# Nanobody variants against an archaeal ferric uptake regulator

The target is a ferric uptake regulation protein homolog from Euryarchaeota.

Target sequence: MWKERAMEEMKKAGLRLTPQRLKLIEVIEKIGGRHPTLKEVYEEVVKEFPTMSFSTLYSNLLIFRGLGLLDFFTLEGETRVEVNCEPHFNVIEREEIRDFVDEELIGEIERRLGRNVKVVNVFMEDRD

Starting nanobody, numbered sequentially along the chain: EVQLVESGGGVVQPGGSLRLSCAASGFPISRRNMYWYRQAAGIERELIASINPRGNTAYVDSVKGRFTISRDNSENTMYLQMNSLRAEDTGLYYCAKIGPYVFVSINPSANLLYWGQGTLVTVSS

This is the structural model for those sequences.
């Protein structure tokens, strides 16, 4: 339901659902769960809208973040999109990032740190 | 220790209204994506509404404009206000969330979901 949520929030905010914004929503619905870099999102959008600038893409992503639809995180110097706004773990292994939810473990971390936790990045060691 | 308890179902005439409740325990409802599903007899459960931690909501077309999802964080309870009920709305209504530990997909139907017991809604003339 991420696409439906995004379209509803745009409408509630009085923001126009331009063809470029609709394409961006469709791209994020398709690939957002794989934690794409901003560059990867841009590359998908420009396949249909080759005249969209990266700054226009970034401005629209900031609008979506302001609406609570996604967030950004940095991994190895690259900014990536996170569409899961629940507390969770990003399990990072080589080239793959997977969301993992463990409510008891998140709760324990929060209890020990005394603050709510948004995300915990877990870098897996390589196998021998 | 995680529990979801639905209530508020009943028998209503077409055009009527009902308000369903989903009382949650063992986790703060305000920090989770929460879902309403329904199941008609002989059909798989269908997602009908959702609310995320930011309070963003979404609905399927068949209920849009008639159903409203909300929550009261102080009571740790989610609601579904159902208006203009139709015979095809008859079924068991479940609240759901992603399970207590799971690898997550953006597609809710591909996730392992934790369910309440359901509350029966019957719309009959």
């Amino acid at each position: 339901m991420w696409k439906e949520r995004a379209m509803e929030e745009m409408k509630k905010a009085g923001l126009r659902l331009t063809p470029q914004r609709l394409k961006l929503i469709e791209v994020i619905e398709k690939i957002g769960g794989r934690h794409p870099t901003l560059k990867e999102v841009y590359e998908e959008v420009v396949k249909e809208f080759p005249t969209m600038s990266f700054s226009t893409l970034y401005s629209n992503l900031l609008i979506f973040r302001g609406l609570g639809l996604l967030d950004f995180f940095t991994l190895e110097g690259e900014t990536r999109v996170e569409v899961n706004c629940e507390p969770h773990f990003n399990v990072i292994e080589r080239e793959e990032i997977r969301d993992f939810v463990d409510e008891e473990l998140i709760g324990e971390i929060e209890r020990r740190l005394g603050r709510n936790v948004k995300v915990v990045n877990v870098f897996m060691e390589d196998r021998d | 220790e995680v529990q979801l308890v639905e209530s508020g179902g009943g028998v209503v005439q077409p055009g009527g209204s009902l308000r369903l409740s989903c009382a949650a325990s063992g986790f703060p409802i305000s920090r989770r994506n929460m879902y309403w599903y329904r199941q008609a007899a002989g059909i798989e459960r269908e997602l009908i509404a959702s609310i995320n931690p930011r309070g963003n909501t979404a609905y399927v077309d068949s209920v849009k404009g008639r159903f409203t999802i909300s929550r009261d964080n102080s009571e740790n309870t989610m609601y579904l206000q159902m208006n203009s009920l139709r015979a095809e709305d008859t079924g068991l209504y479940y609240c759901a969330k992603i399970g207590p530990y799971v690898f997550v997909s953006i597609n809710p139907s591909a996730n392992l979901l934790y369910w309440g017991q359901g509350t029966l809604v019957t719309v009959s003339s």

Every structure and every effect on binding here is a computed prediction, not a measurement.

## The CDR1 and CDR2 loops

What does Phe27Tyr do in the binder's CDR1, where phenylalanine only grazes the target's Glu103? Predicted affinity increases greatly, and this variant becomes the parent sequence. Tyr27 lies against target residues Pro87, Glu103, Ile106, Gly107 and Glu110, and hydrogen-bonds to Glu110. Several CDR3 contacts shift too. The added hydroxyl probably anchors the ring against the target helix.

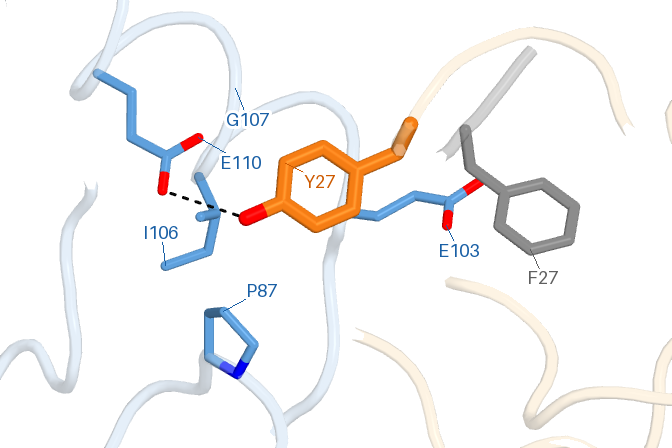
Phe27Tyr, with the old side chain gray, the new one orange, and target residues Pro87, Glu103, Ile106, Gly107 and Glu110 blue. Each close-up shows one of several predicted models, with close polar atoms joined by dashes; the description keeps to bonds found in a majority of the models.

How does Pro53Leu fare in CDR2, where proline rests on the target's Cys85 and Glu86? The variant ranks lower and is set aside. Leucine touches the same residues, so the contacts do not explain the loss. Proline's rigidity may help shape the loop.

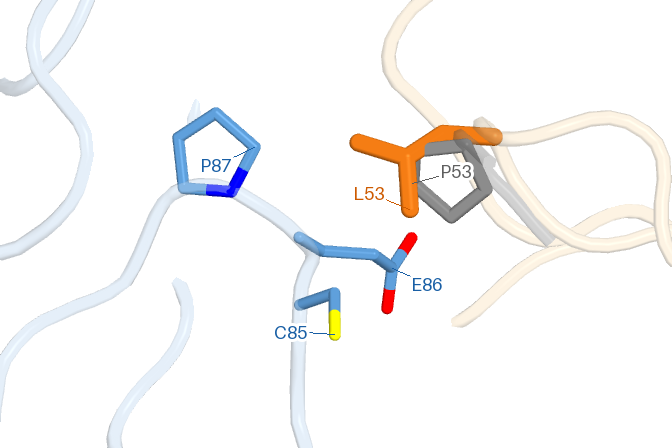
Pro53Leu beside target residues Cys85, Glu86 and Pro87.

What about Arg31Lys in CDR1? The arginine touches the target's Pro87 and Asn116, forms a salt bridge with Glu110 and hydrogen-bonds to the backbone of Val117. The mutation is predicted to impair binding severely, so arginine stays. The variant cannot be placed reliably on the target. Lysine keeps the charge, which suggests that arginine's reach and its broad, hydrogen-bonding guanidinium group matter here.

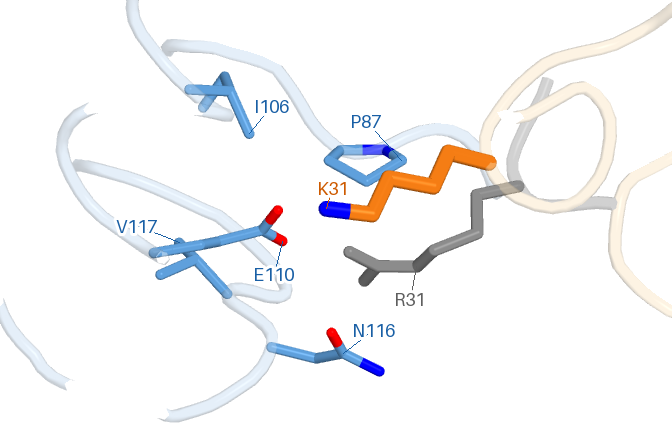
Arg31Lys, laid onto the parent's pose, near target residues Pro87, Glu110, Asn116 and Val117.

What happens when Tyr27Asp is paired with Ile98Phe? The tyrosine sits on the target helix bearing Glu110, while the CDR3 isoleucine touches the target's Val101. Predicted affinity decreases sharply, no dependable complex emerges, and neither mutation is kept. Aspartate may be repelled by the nearby glutamates, and phenylalanine may be too bulky, but their effects cannot be separated.

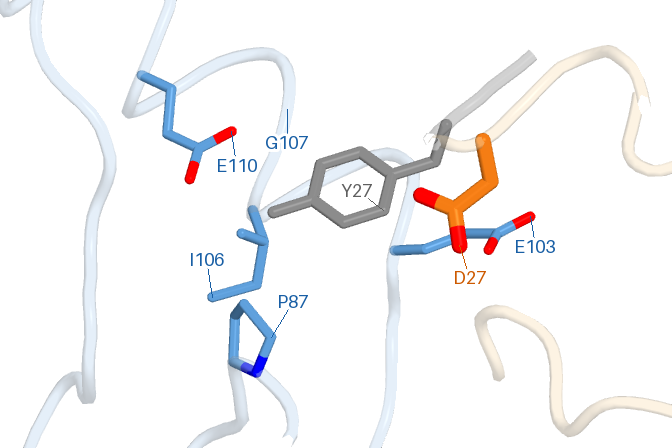
Tyr27Asp, laid onto the parent's pose, near target residues Pro87, Glu103 and Glu110.

And Tyr27Phe with Thr57Glu? The tyrosine hydrogen-bonds to the target's Glu110, and the CDR2 threonine brushes the target's Arg5, Glu8, Glu9 and Lys12. This pair ranks far lower and is dropped. Binder Phe27 again makes only glancing contact, and Glu57 remains at the fringe of the interface. Given the first variant, losing the hydroxyl could account for the fall, leaving the effect of Thr57Glu unknown.

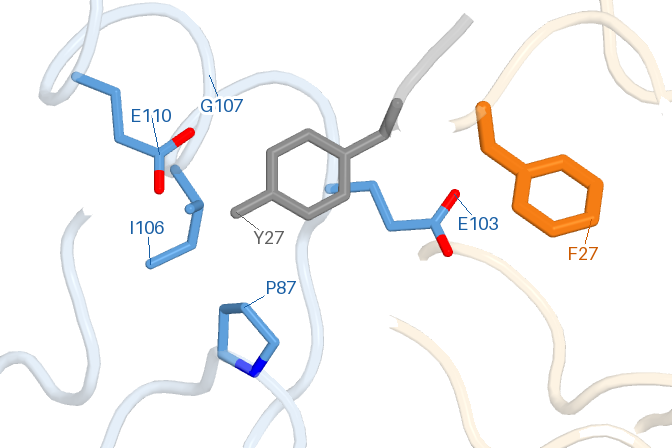
Tyr27Phe among target residues Pro87, Glu103, Ile106, Gly107 and Glu110.

What does Asn52Val do in CDR2, where asparagine leans on the target's Arg5? Predicted affinity is about the same, and the parent sequence stands. Valine also touches that arginine, so this contact does not seem to need a polar amide.

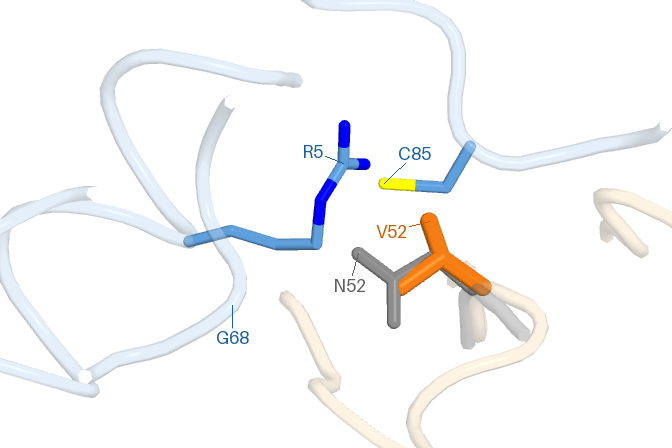
Asn52Val with target residues Arg5, Gly68 and Cys85.

## Around the target's Glu86 and Glu103

How do Arg32Asp and Asn52Asp fare together? The CDR1 arginine forms salt bridges with the target's Glu86 and Glu103, and the asparagine touches the target's Arg5. The variant ranks far lower, has no trustworthy bound structure and is discarded. Reversing a charge beside acidic residues plausibly turns attraction into repulsion, though Asn52Asp may also contribute.

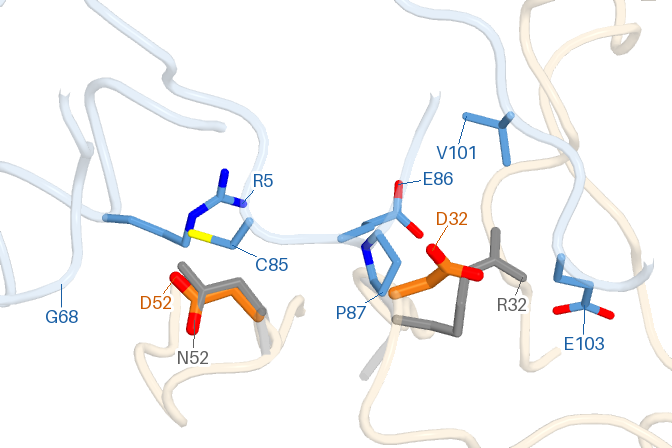
Arg32Asp and Asn52Asp, laid onto the parent's pose, near target residues Arg5, Glu86 and Glu103.

What follows from Lys97Asn in CDR3, where lysine forms a salt bridge with the target's Glu103? Predicted affinity decreases steeply, and lysine is retained. The binder's placement becomes uncertain. Asparagine is shorter and neutral, so the missing charge pair is the likely cause.

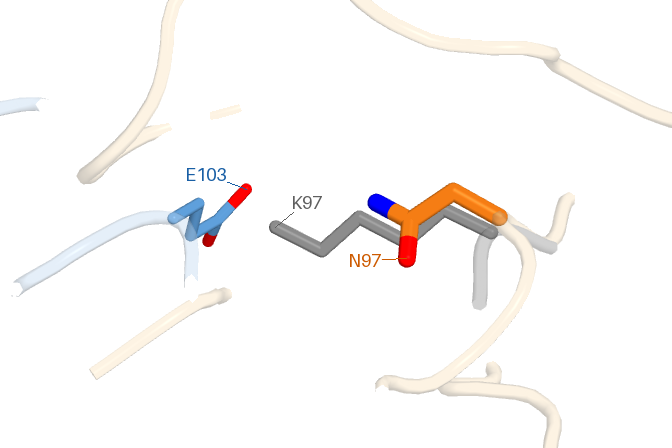
Lys97Asn, laid onto the parent's pose, beside target Glu103.

What does Arg32Gly do at the position that bridges the target's Glu86 and Glu103? It is predicted to impair binding greatly and is not kept. No reliable complex is modelled. Glycine adds no negative charge, so simply losing the arginine appears costly, perhaps compounded by a looser loop.

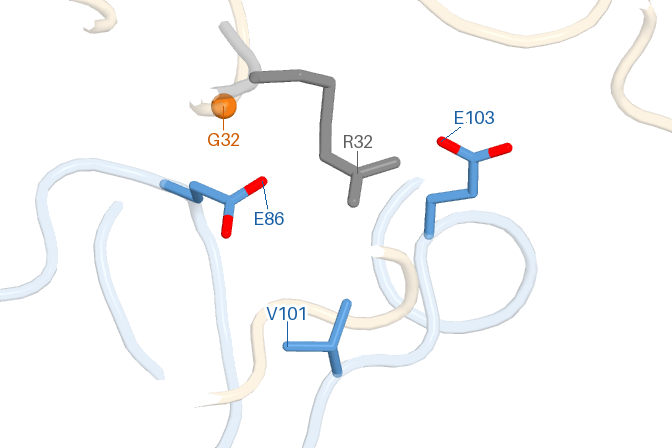
Arg32Gly, laid onto the parent's pose, near target residues Glu86, Val101 and Glu103.

## CDR3 along the target strand

How does Tyr101Gly fare? The tyrosine rests on the target's Asp102, and its backbone hydrogen-bonds to that of target Val101. The mutation is predicted to improve binding and joins the parent sequence. Glycine keeps the backbone pairing and adds a hydrogen bond from its backbone to target Asp102, which binder Pro100 now touches too. Its flexibility may let the main chain settle against the target.

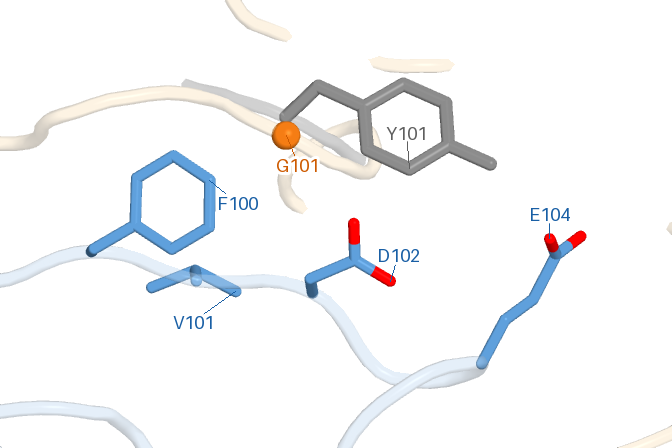
Tyr101Gly alongside target residues Phe100, Val101, Asp102 and Glu104.

What about Phe103Glu, at a ring that lies against the target's Val91, Arg98 and Phe100? The variant ranks far lower, so phenylalanine stays. Glutamate forms a salt bridge with target Arg98 but loses Val91 and Phe100. The new charge pair apparently cannot repay the lost hydrophobic contact.

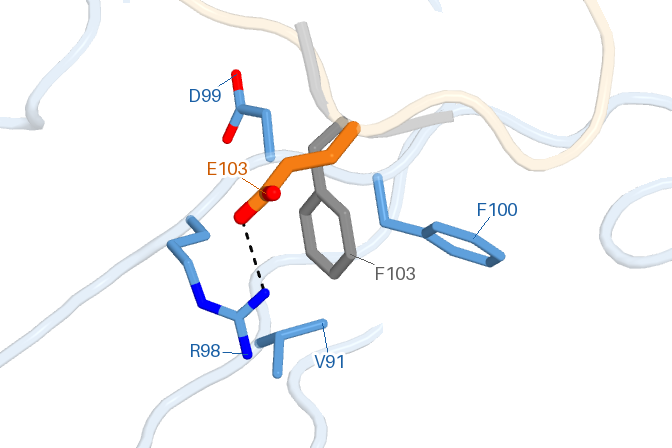
Phe103Glu facing target residues Val91, Arg98 and Phe100.

How does Phe103Ile fare on that same patch? Predicted affinity decreases, though less than with glutamate, and the parent sequence is unchanged. Isoleucine keeps the target's Arg98 and Phe100 but misses Val91. The patch seems to reward reach as well as hydrophobicity.

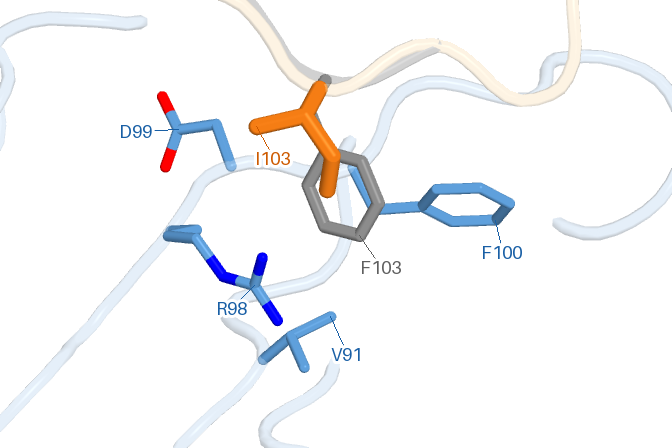
Phe103Ile facing target residues Val91, Arg98 and Phe100.

What does Val102Lys do, where the binder's backbone pairs with that of target Val101? The ranking hardly moves, and the mutation is not adopted. Lysine makes the same hydrogen bond. Because the contact runs through the main chain, the side chain probably matters little.

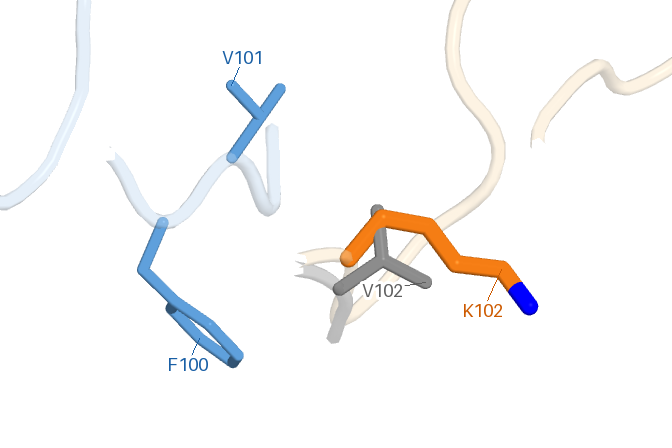
Val102Lys next to target residues Phe100 and Val101.

What happens with Gly101Tyr plus Phe103Trp? The glycine's backbone bonds to the target's Val101 and Asp102, while the phenylalanine covers the target's Val91, Arg98 and Phe100. The pair is predicted to impair binding and is left behind. Tryptophan keeps those neighbours and adds target Asp99, whereas tyrosine touches target Phe100 and Asp102 without either backbone bond. Undoing Tyr101Gly could explain the decline, so tryptophan cannot be judged alone.

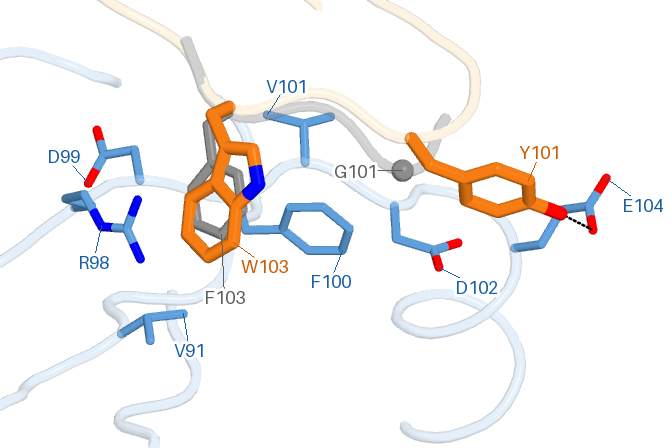
Gly101Tyr and Phe103Trp with target Val91 and the stretch from Arg98 to Asp102.

## The acidic patch and the target's N-terminus

What does Arg32Gly do now that the parent sequence carries Gly101? The arginine still pairs with the target's Glu86 and Glu103. Predicted affinity again decreases sharply, and arginine stays. Glycine only skims target Glu86, and binder Tyr27 loses its contacts with target Ile106 and Gly107 and its hydrogen bond to Glu110. The salt bridges may therefore help seat other parts of CDR1.

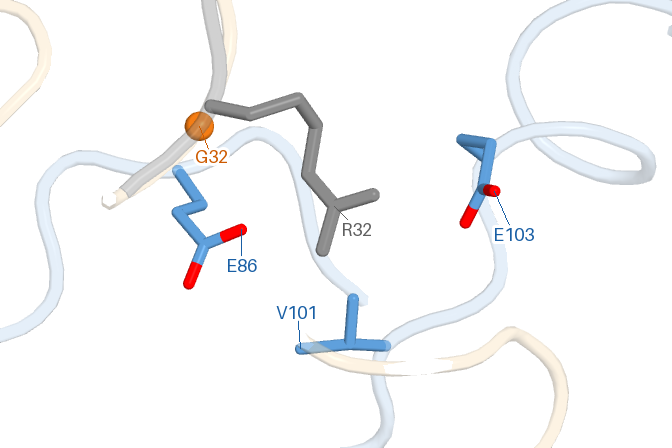
Arg32Gly near target residues Glu86, Val101 and Glu103.

And Lys97Tyr, at the other binder residue paired with target Glu103? It ranks far lower and is rejected, with no convincing placement on the target. Small asparagine and large tyrosine both fare poorly here, which points to a need for positive charge.

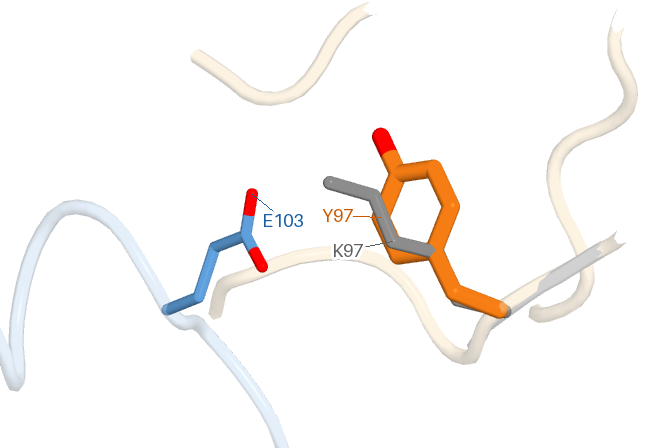
Lys97Tyr, laid onto the parent's pose, beside target Glu103.

How do Arg54Ser and Ala58Leu fare together in CDR2? The arginine touches the target's Gly68, and the alanine its Met1, Glu4 and Arg5. Predicted affinity increases, and both mutations are kept. Serine hydrogen-bonds to the backbone of target Gly68, while leucine lies against target Met1 and Glu4. Binder Tyr35 now reaches target Met1, and framework Lys64 forms a salt bridge with target Glu8. Either the new hydrogen bond or the larger nonpolar side chain could help, but neither mutation is tested alone.

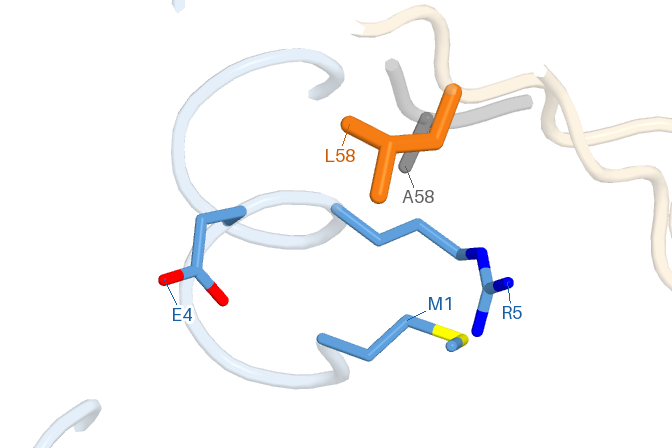
Ala58Leu beside target residues Met1, Glu4 and Arg5.

## The whole interface

The best design carries Phe27Tyr, Arg54Ser, Ala58Leu and Tyr101Gly. It ranks far higher than the start, and its interface is predicted with confidence.

Final sequence: EVQLVESGGGVVQPGGSLRLSCAASGYPISRRNMYWYRQAAGIERELIASINPSGNTLYVDSVKGRFTISRDNSENTMYLQMNSLRAEDTGLYYCAKIGPGVFVSINPSANLLYWGQGTLVTVSS

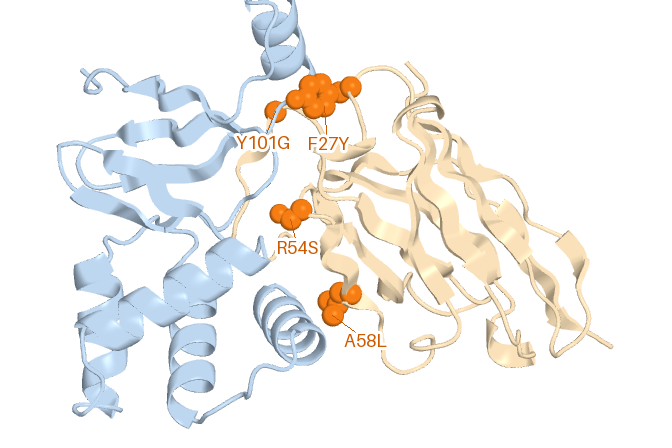
The final complex, with the target pale blue, the binder pale orange and the side chains that differ from the start as orange spheres.

The predictions favor a binder that complements the target's Glu86, Glu103 and Glu110. That means arginines at binder positions 31 and 32, lysine at 97, and a tyrosine at 27 whose hydroxyl can hydrogen-bond. Along the target strand, they favor backbone pairing by CDR3, with glycine at binder position 101 and phenylalanine at 103. In CDR2 they prefer Pro53, with Ser54 and Leu58 as a pair. Binder positions 52 and 102 tolerate valine and lysine, respectively.

The binder changes to avoid, by these predictions, are removing the positive charge at 32 or 97, putting an acidic or smaller side chain at 103, and making the seemingly mild swaps to lysine at 31 or phenylalanine at 27.